# Nanobody substitutions at a helix and strand of a Bacillales DNA-binding protein

This site on a DNA-binding protein from Bacillales asks a binder to handle two kinds of chemistry side by side. A strand offers backbone hydrogen bonds among aromatic and aliphatic side chains, while the adjoining helix and loop carry charges of both signs, which are costly to take out of water.

The target sequence is: MYPLGSENNPIMIKVRTRAQAEKIATICNEYDFYYIISLELNEDLTDLKKAIKGRTRPIDIYDTCACNSGKKYKFCCVNKEIELNI

The starting nanobody (VHH) sequence is: EVQLVESGGGLVQPGGSLTLSCAASGFTIDDLPMAWYRQAPGKKRELVAGIIGDTVADYMDSVKGRFTISRDNAKNSVYLQMNSLRAEDTAVYYCATLLDEDIYTLKNGPYDLWGQGTLVTVSS

Co-folded model of the target and the binder:
């Protein structure tokens, strides 16, 4: 099974406008992800958010969270949704 | 008939520069993803650079900082400026696009329209 965002498992992304597609492509290029973006009536950023979270998630979810709350990752950011501002 | 035609290849010394051009006919490149690929003898075809819209570009690691992809929609053309050329850049260079205006990709394709290629030889 190939990792999400790799050459053989590109991230499938749906956005509504060309401007959104360009913003998402820029984000993906910064992460060096492989991706296919479709213009559709319904957005679907689910796999992209999973891939980004996988890059930023600590190996041990009981490690101190990087958000500066002083809490363990499990009790702070583990369920926070990635915000992409598109 | 839709087609892409590459030009600008040739023989150049190491450290030299070339500009490749890709002219589209039969369709407009407007917002289509455009890419340059290359294939050296005995190797698989590989992505060199791709561009979405006017400004969203990406490059293979070995050409970053040396090559620049650009598009000129008024001339219906895409360009690859190649600087600081090395012997390893020797290849046939192909221009490609995906004719589906609702799909955006750089690295994956599948690209469905290809040019015939232009040969770049970097040799002393």
């Amino acid at each position: 099974m190939y990792p999400l965002g790799s050459e053989n498992n590109p991230i499938m992304i749906k956005v509504r406008t060309r401007a959104q597609a360009e913003k998402i492509a820029t984000i993906c290029n910064e992460y060096d992800f492989y991706y296919i973006i479709s213009l559709e009536l319904n957005e679907d950023l689910t796999d992209l958010k999973k891939a980004i979270k996988g890059r930023t998630r600590p190996i041990d979810i009981y490690d101190t969270c990087a958000c500066n709350s002083g809490k363990k990752y499990k009790f702070c950011c583990v369920n926070k949704e990635i915000e992409l501002n598109i | 008939e839709v087609q892409l035609v590459e030009s600008g290849g040739g023989l150049v010394q190491p450290g030299g520069s070339l500009t490749l051009s890709c002219a589209a006919s039969g369709f407009t490149i407007d917002d289509l993803p455009m890419a340059w690929y290359r294939q050296a003898p005995g190797k698989k075809r590989e992505l060199v650079a791709g561009i979405i819209g006017d400004t969203v570009a990406d490059y293979m690691d070995s050409v970053k900082g040396r090559f620049t992809i650009s598009r000129d929609n008024a001339k219906n053309s895409v360009y690859l400026q190649m600087n600081s050329l090395r012997a390893e850049d020797t290849a046939v260079y192909y221009c490609a696009t995906l004719l589906d205006e609702d799909i955006y990709t750089l690295k994956n394709g599948p690209y469905d329209l290809w040019g015939q290629g232009t040969l770049v030889t970097v040799s002393s």

All structures and binding effects described here are computed, and none is measured. Residues are numbered sequentially along each chain, not by an antibody scheme.

In the starting model, the binder's CDR3 runs along the target strand from Tyr35 to Leu39, CDR2 lies against the helix, and CDR1 reaches target Arg18. Each design is built on and compared with the parent sequence, meaning the best one so far.

## D31Y and D102N

The pair D31Y and D102N is likely a large improvement. Binder Asp31 forms a salt bridge with target Arg18, whereas Tyr31 simply rests against it. Binder Asn102 keeps the aspartate's backbone hydrogen bond and packing with target Leu39, and binder Asp54 gains a backbone hydrogen bond to target Glu22.

Removing two carboxylates may lower the cost of shedding water, though this design cannot divide the credit between them. Both substitutions are carried forward.

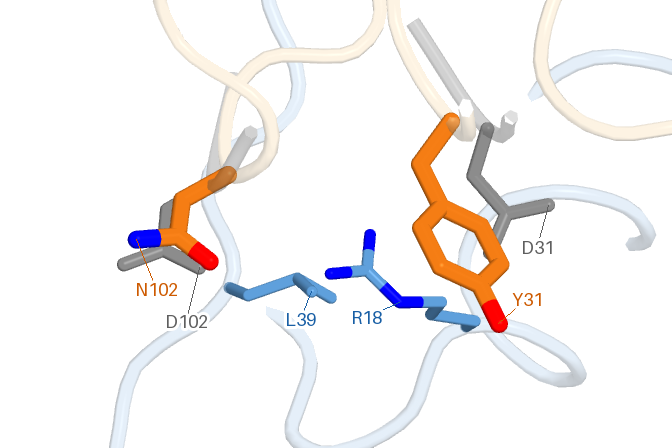
D31Y and D102N are shown with old side chains in gray, new ones in orange, and target Arg18 and Leu39 in blue. Dashes in these pictures mark polar contacts in a single prediction; the text counts only contacts that most of the models share.

## N108A

Probably, N108A leaves the binder holding the target more tightly. In CDR3, Asn108 lies against target Pro10, Tyr34 and Ile36, and alanine keeps the latter two contacts. Nearby packing rearranges: binder Ile103 and Leu106 take over from Thr105 and Ile52 against target Ile36 and Tyr35, respectively. A small nonpolar side chain may let the loop settle better on this hydrophobic patch. N108A joins the parent sequence.

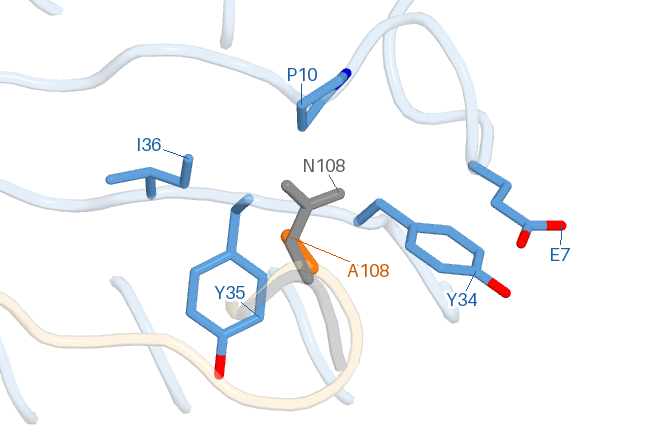
N108A is shown with target Glu7, Pro10, Tyr34, Tyr35 and Ile36.

## G109L

With G109L, the predicted interaction is essentially undisturbed. Gly109 in CDR3 only grazes target Ile36, and leucine makes fuller contact. However, binder Leu106 leaves target Tyr35, and binder Lys107 loses its hydrogen bond to the backbone of target Asp32. The gain and losses may cancel, and the parent sequence keeps glycine.

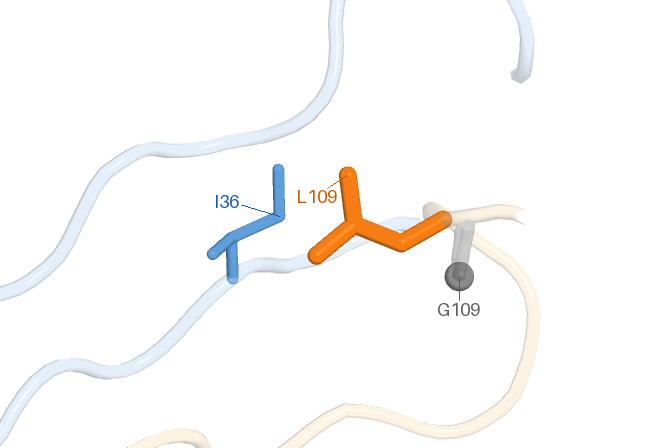
G109L is shown beside target Ile36.

## E101P and L106I

Against the target, the variant with E101P and L106I is predicted to perform on par with the parent sequence. In CDR3, proline gives up the salt bridge from Glu101 to target Arg18 but retains the backbone hydrogen bond. Binder Ile106 only brushes target Asn29 and Tyr35, where leucine sits against the tyrosine.

The hydrogen bonds from binder Asp54 and Thr55 in CDR2 to target Glu22 also disappear, suggesting that they are dispensable. Neither substitution is kept.

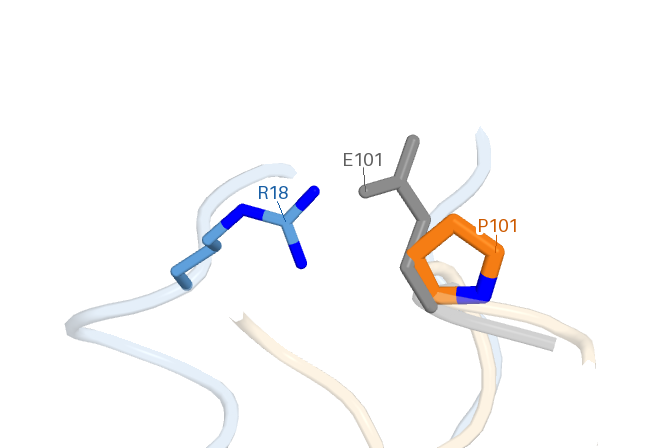
E101P is shown beside target Arg18.

## Y31D

Following Y31D, the complex is predicted to be less stable. This reversion in CDR1 trades tyrosine's packing against target Arg18 for the original salt bridge. An exposed ion pair may repay too little of its desolvation cost, especially with binder Glu101 already paired to the same arginine. The comparison isolates a benefit of tyrosine over aspartate, and Tyr31 stays.

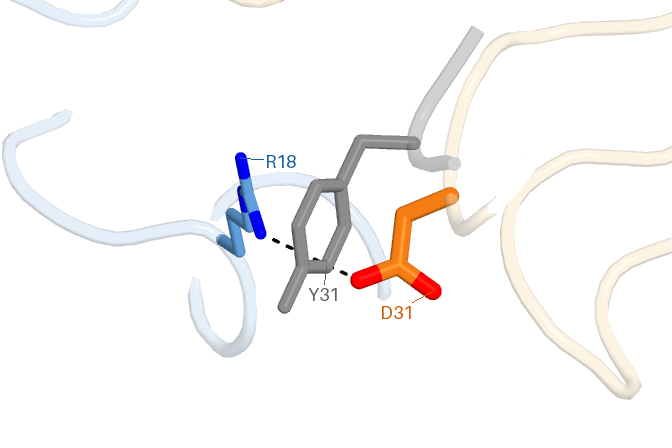
Y31D is shown beside target Arg18.

## I52Y and T105V

Here is the prediction for I52Y with T105V: binding is sharply down. Binder Ile52 only skims the target, while the larger tyrosine presses against Glu22 and Ala25 on the target helix. Binder Val105 touches target Ile36 but lacks the hydroxyl with which threonine bonds to the backbone of target Tyr35. Crowding at the helix or an unsatisfied backbone group could each be responsible, and both substitutions are dropped.

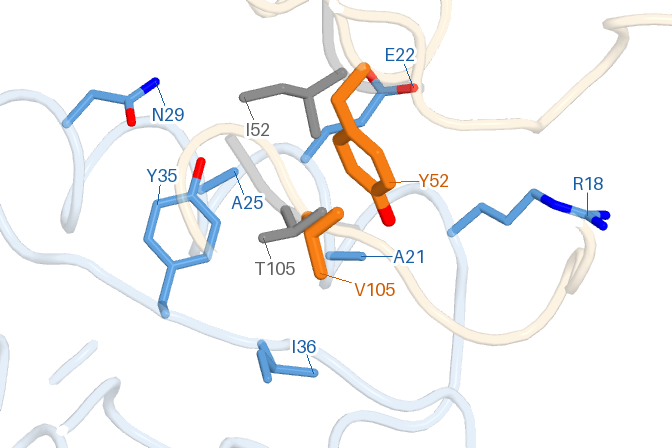
I52Y and T105V are shown with target residues including Glu22, Ala25, Tyr35 and Ile36.

## E101P

E101P alone is likely a wash. The binder again loses a salt bridge to target Arg18 while keeping the backbone hydrogen bond, this time with no changes elsewhere. The glutamate's charge therefore seems to add little. The parent sequence is unchanged.

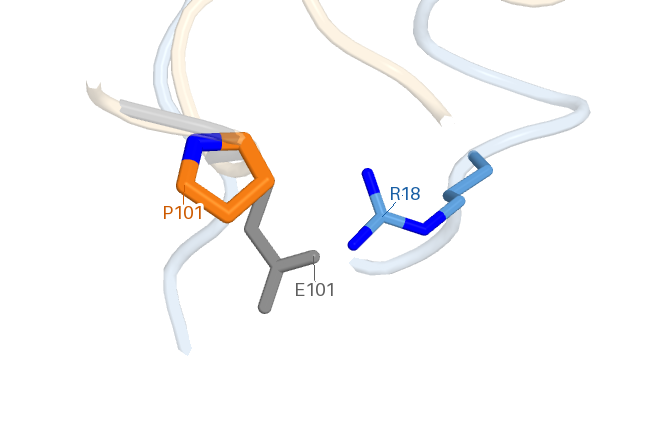
The single substitution E101P is shown with target Arg18.

## V56R

V56R probably leaves the binder gripping the target far less tightly. Val56 in CDR2 sits against target Glu22, but the arginine variant cannot be placed reliably, so it has no contacts to interpret. A long, charged side chain may fit poorly against the helix even with an acid nearby. Valine is retained.

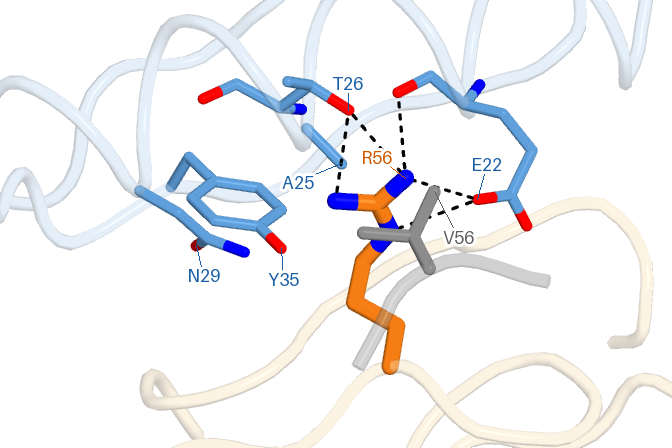
V56R is shown with target Glu22, Ala25, Thr26, Asn29 and Tyr35.

## A108V

Due to A108V, the modelled interaction is undermined. Valine keeps alanine's contacts with target Tyr34 and Ile36 and also reaches Pro10. Meanwhile, binder Ile103 and Leu106 lose their contacts with target Ile36 and Tyr35, and binder Lys107 loses its bond to the target backbone. Both valine and asparagine trail alanine, which suggests that extra bulk here unseats the neighbouring residues. Ala108 stays.

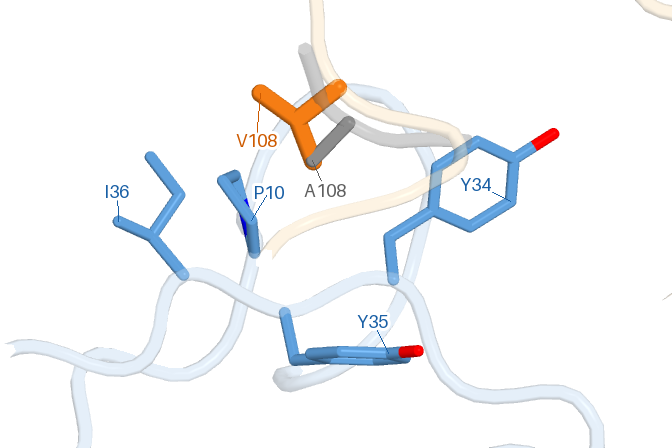
A108V is shown with target Pro10, Tyr34, Tyr35 and Ile36.

## Y31G and L106I

The variant with Y31G and L106I is expected to perform about as well as the parent sequence. Binder Gly31 hardly reaches target Arg18, and binder Ile106 again loosens the contact with target Tyr35. Since the ring can go at little apparent cost, tyrosine's advantage over aspartate may lie mostly in removing the acid. Neither substitution is adopted.

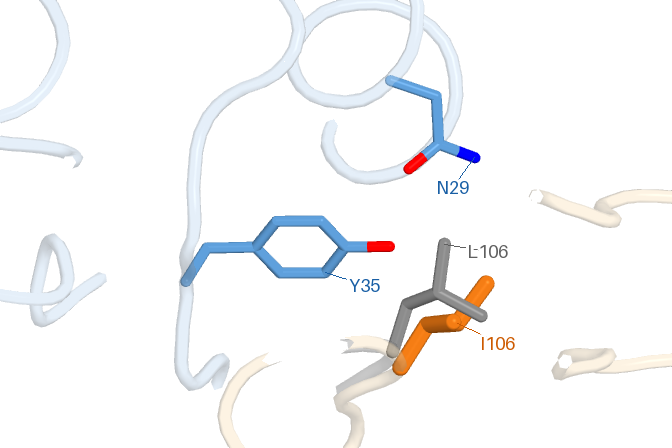
L106I is shown with target Asn29 and Tyr35.

## N102I

Following N102I, the modelled complex is much less stable. In CDR3, isoleucine makes the same backbone hydrogen bond and packing contact with target Leu39 as asparagine does. The CDR2 hydrogen bonds to target Glu22 are lost, but that also happens in neutral designs, so the contacts do not explain the drop. Asn102 remains.

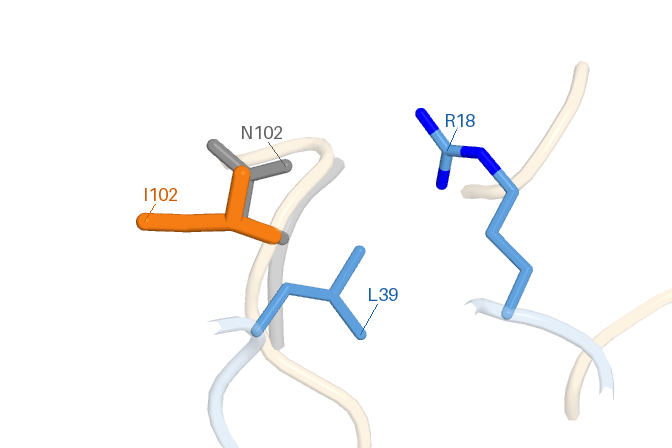
N102I is shown with target Arg18 and Leu39.

## D58E and L106T

The call for D58E with L106T is that predicted binding is flat. In CDR2, Glu58 keeps the aspartate's contact with target Asn29 but brings its charge near target Asp32. Binder Thr106 replaces leucine's packing against target Tyr35 with a hydrogen bond. The changes may each be minor or may offset one another, and neither is kept.

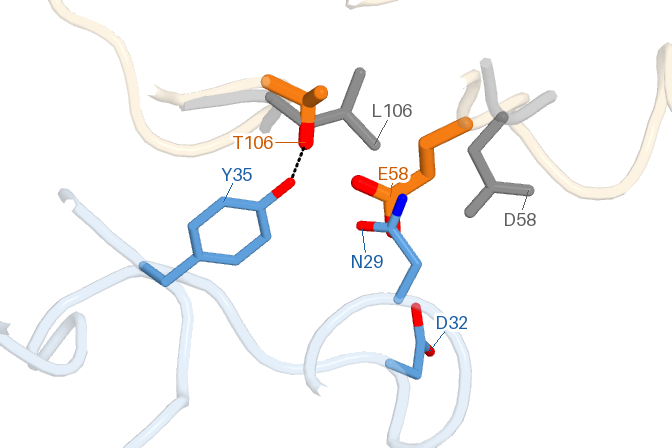
D58E and L106T are shown with target Asn29, Asp32 and Tyr35.

## D58R

D58R is likely a major setback. Where binder Asp58 merely rests against target Asn29, arginine adds a hydrogen bond to it, a salt bridge with target Asp32, and hydrogen bonds to the target backbone at Asp32 and Phe33. The CDR2 bonds to target Glu22 are lost.

These contacts do not account for the result, although immobilising and desolvating a long side chain may cost more than its new bonds return. The parent sequence keeps Asp58.

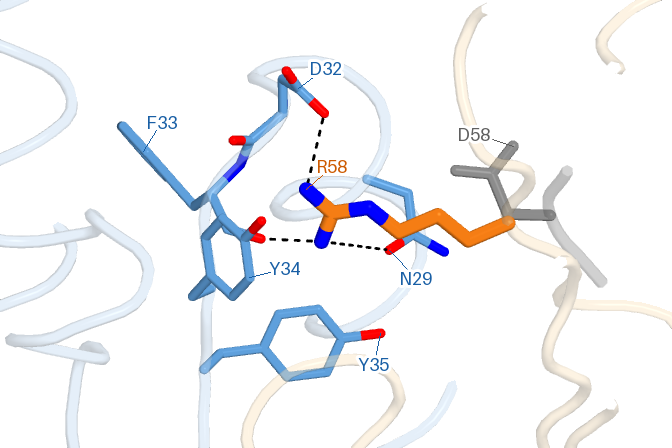
D58R is shown with target Asn29, Asp32, Phe33, Tyr34 and Tyr35.

## Y31K and I52T

Together, Y31K and I52T probably leave the binder attached much more weakly. Binder Lys31 lies against target Arg18 as tyrosine does, but carries a like charge. Binder Thr52 turns isoleucine's glancing contact with target Glu22 into a hydrogen bond. Elsewhere, binder Glu101 loses both its salt bridge and its backbone hydrogen bond to target Arg18. Disruption around that arginine is a plausible cause, but neither substitution is isolated, and both are discarded.

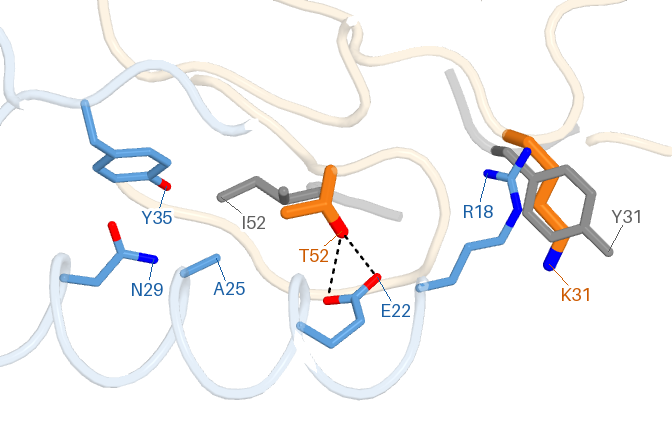
Y31K and I52T are shown with target Arg18, Glu22, Ala25, Asn29 and Tyr35.

## V56I and K107D

Due to V56I and K107D, the computed interaction is severely undermined. Binder Lys107 forms a salt bridge with target Asp32 and a hydrogen bond to its backbone, while aspartate keeps only the contact with target Tyr34. Binder Ile56 adds target Ala25 to valine's contact with Glu22, and the binder shifts on the target. Charge reversal is the more obvious suspect, though added bulk at the helix may contribute. Neither substitution is carried forward.

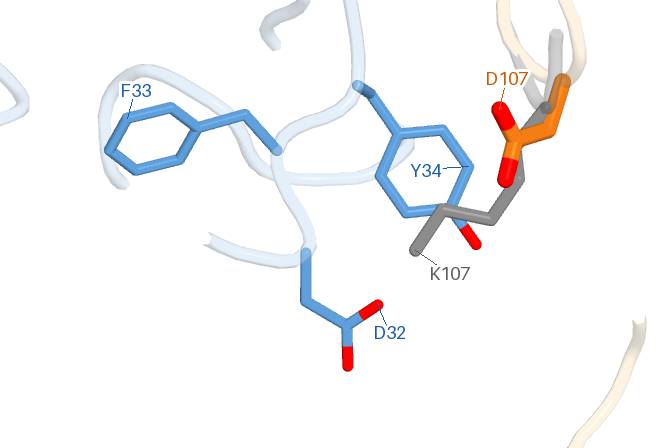
K107D is shown with target Asp32, Phe33 and Tyr34.

## Y104D

Against the target, the Y104D variant is predicted to perform far worse than the parent sequence. Tyr104 in CDR3 spans helix and strand, touching target Arg18, Ala21, Ile37 and Leu39. It also hydrogen-bonds to that arginine and pairs its backbone with that of target Ile37.

With aspartate, no dependable binding arrangement emerges. A short, charged side chain presumably cannot fill this largely nonpolar space, and Tyr104 stays.

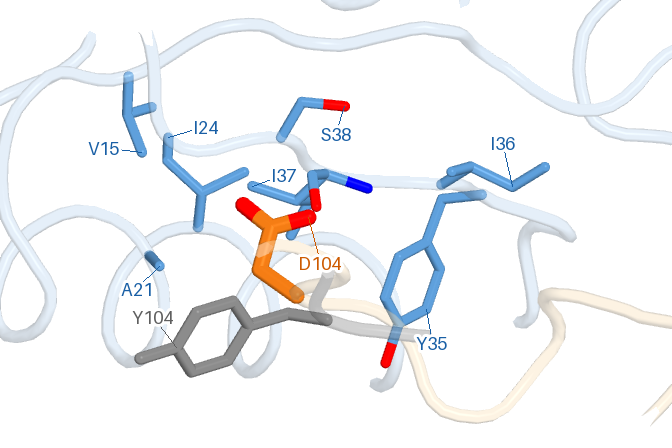
Y104D is laid onto the parent's pose, with target residues including Ala21, Ile24 and Ile37.

## G53E and Y104G

Following G53E and Y104G, the complex is expected to be far less stable. The variant's position on the target is uncertain, so any explanation rests on the parent's contacts. Glycine removes the bridging ring of binder Tyr104, while glutamate adds an acid where binder Gly53 lightly meets target Glu22. Either could hurt, and neither is kept.

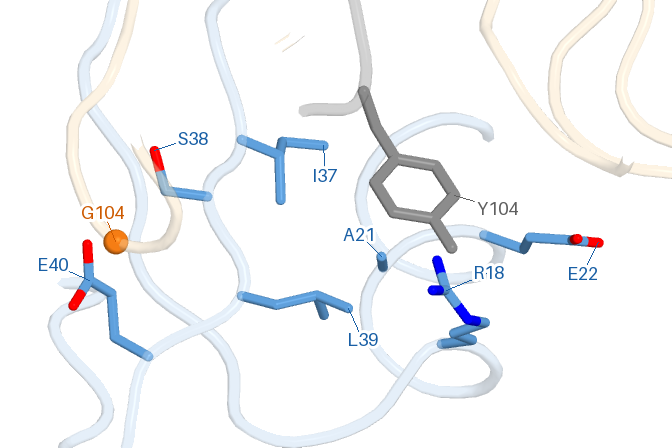
Y104G is laid onto the parent's pose, with target residues including Arg18, Ala21, Ile37 and Leu39.

## Y104L and K107E

Here is the prediction for Y104L with K107E: binding is steeply down. The model gives no trustworthy placement for this variant. Leucine preserves hydrophobicity at binder position 104 but lacks tyrosine's reach and hydroxyl, and binder Glu107 reverses the charge that faces target Asp32. The pair cannot show whether leucine alone would be tolerated. The parent sequence stands.

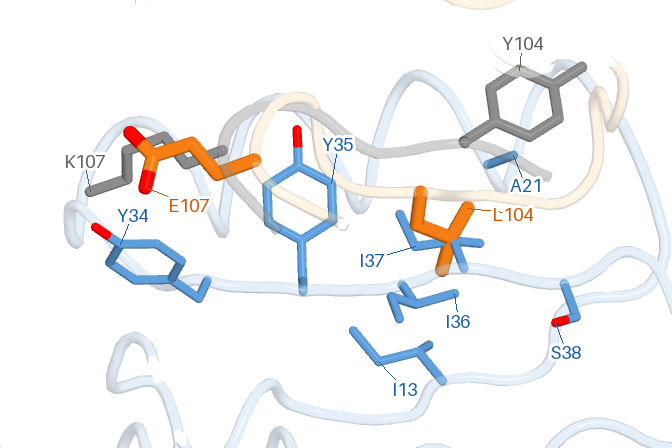
Y104L and K107E are laid onto the parent's pose, with target residues including Ala21, Tyr34 and Ile37.

## D58T and N102F

The pair D58T and N102F is likely a setback. Binder Thr58 retains little of the aspartate's contact with target Asn29, while binder Phe102 preserves the backbone hydrogen bond and packing with target Leu39. As with N102I, a hydrophobic side chain may suit position 102 poorly, but the looser contact at position 58 could also matter. Neither substitution is adopted.

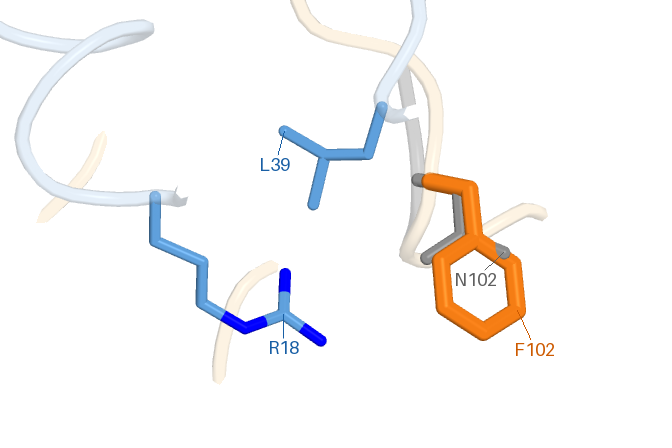
N102F is shown with target Arg18 and Leu39.

## D31Y, D102N and N108A together

The best design overall carries D31Y, D102N and N108A. It is predicted to bind far better than the starting nanobody, and its interface is modelled with confidence.

Its sequence is: EVQLVESGGGLVQPGGSLTLSCAASGFTIDYLPMAWYRQAPGKKRELVAGIIGDTVADYMDSVKGRFTISRDNAKNSVYLQMNSLRAEDTAVYYCATLLDENIYTLKAGPYDLWGQGTLVTVSS

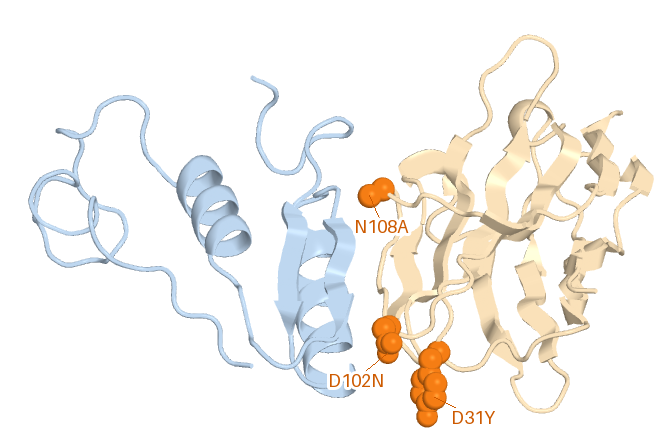
The whole complex is shown with the target in pale blue, the binder in pale orange, and the D31Y, D102N and N108A side chains as orange spheres.

## What this target wants from a binder

The predictions favor a CDR3 that follows the target strand, pairing backbones at target Ile37 and Leu39. Tyrosine at binder position 104 appears to anchor it between helix and strand. Position 102 does best with neutral, polar asparagine, and position 108 with alanine rather than the larger residues tried. Binder Thr105 supplies a hydroxyl to the target backbone and Lys107 a positive charge to target Asp32. Both look worth keeping, though the evidence comes from paired substitutions.

Along the helix, the predictions favor an uncharged residue at binder position 31, the existing Ile52 and Val56, and an acid at position 58. Binder positions 101, 106 and 109 tolerate the substitutions tried without benefiting from them.

The predictions argue against aspartate at binder position 31, arginine at 56 or 58, hydrophobic residues at 102, loss of the ring at 104, and acids at 107. On this surface, an extra salt bridge or packing contact is not by itself a sign of tighter predicted binding.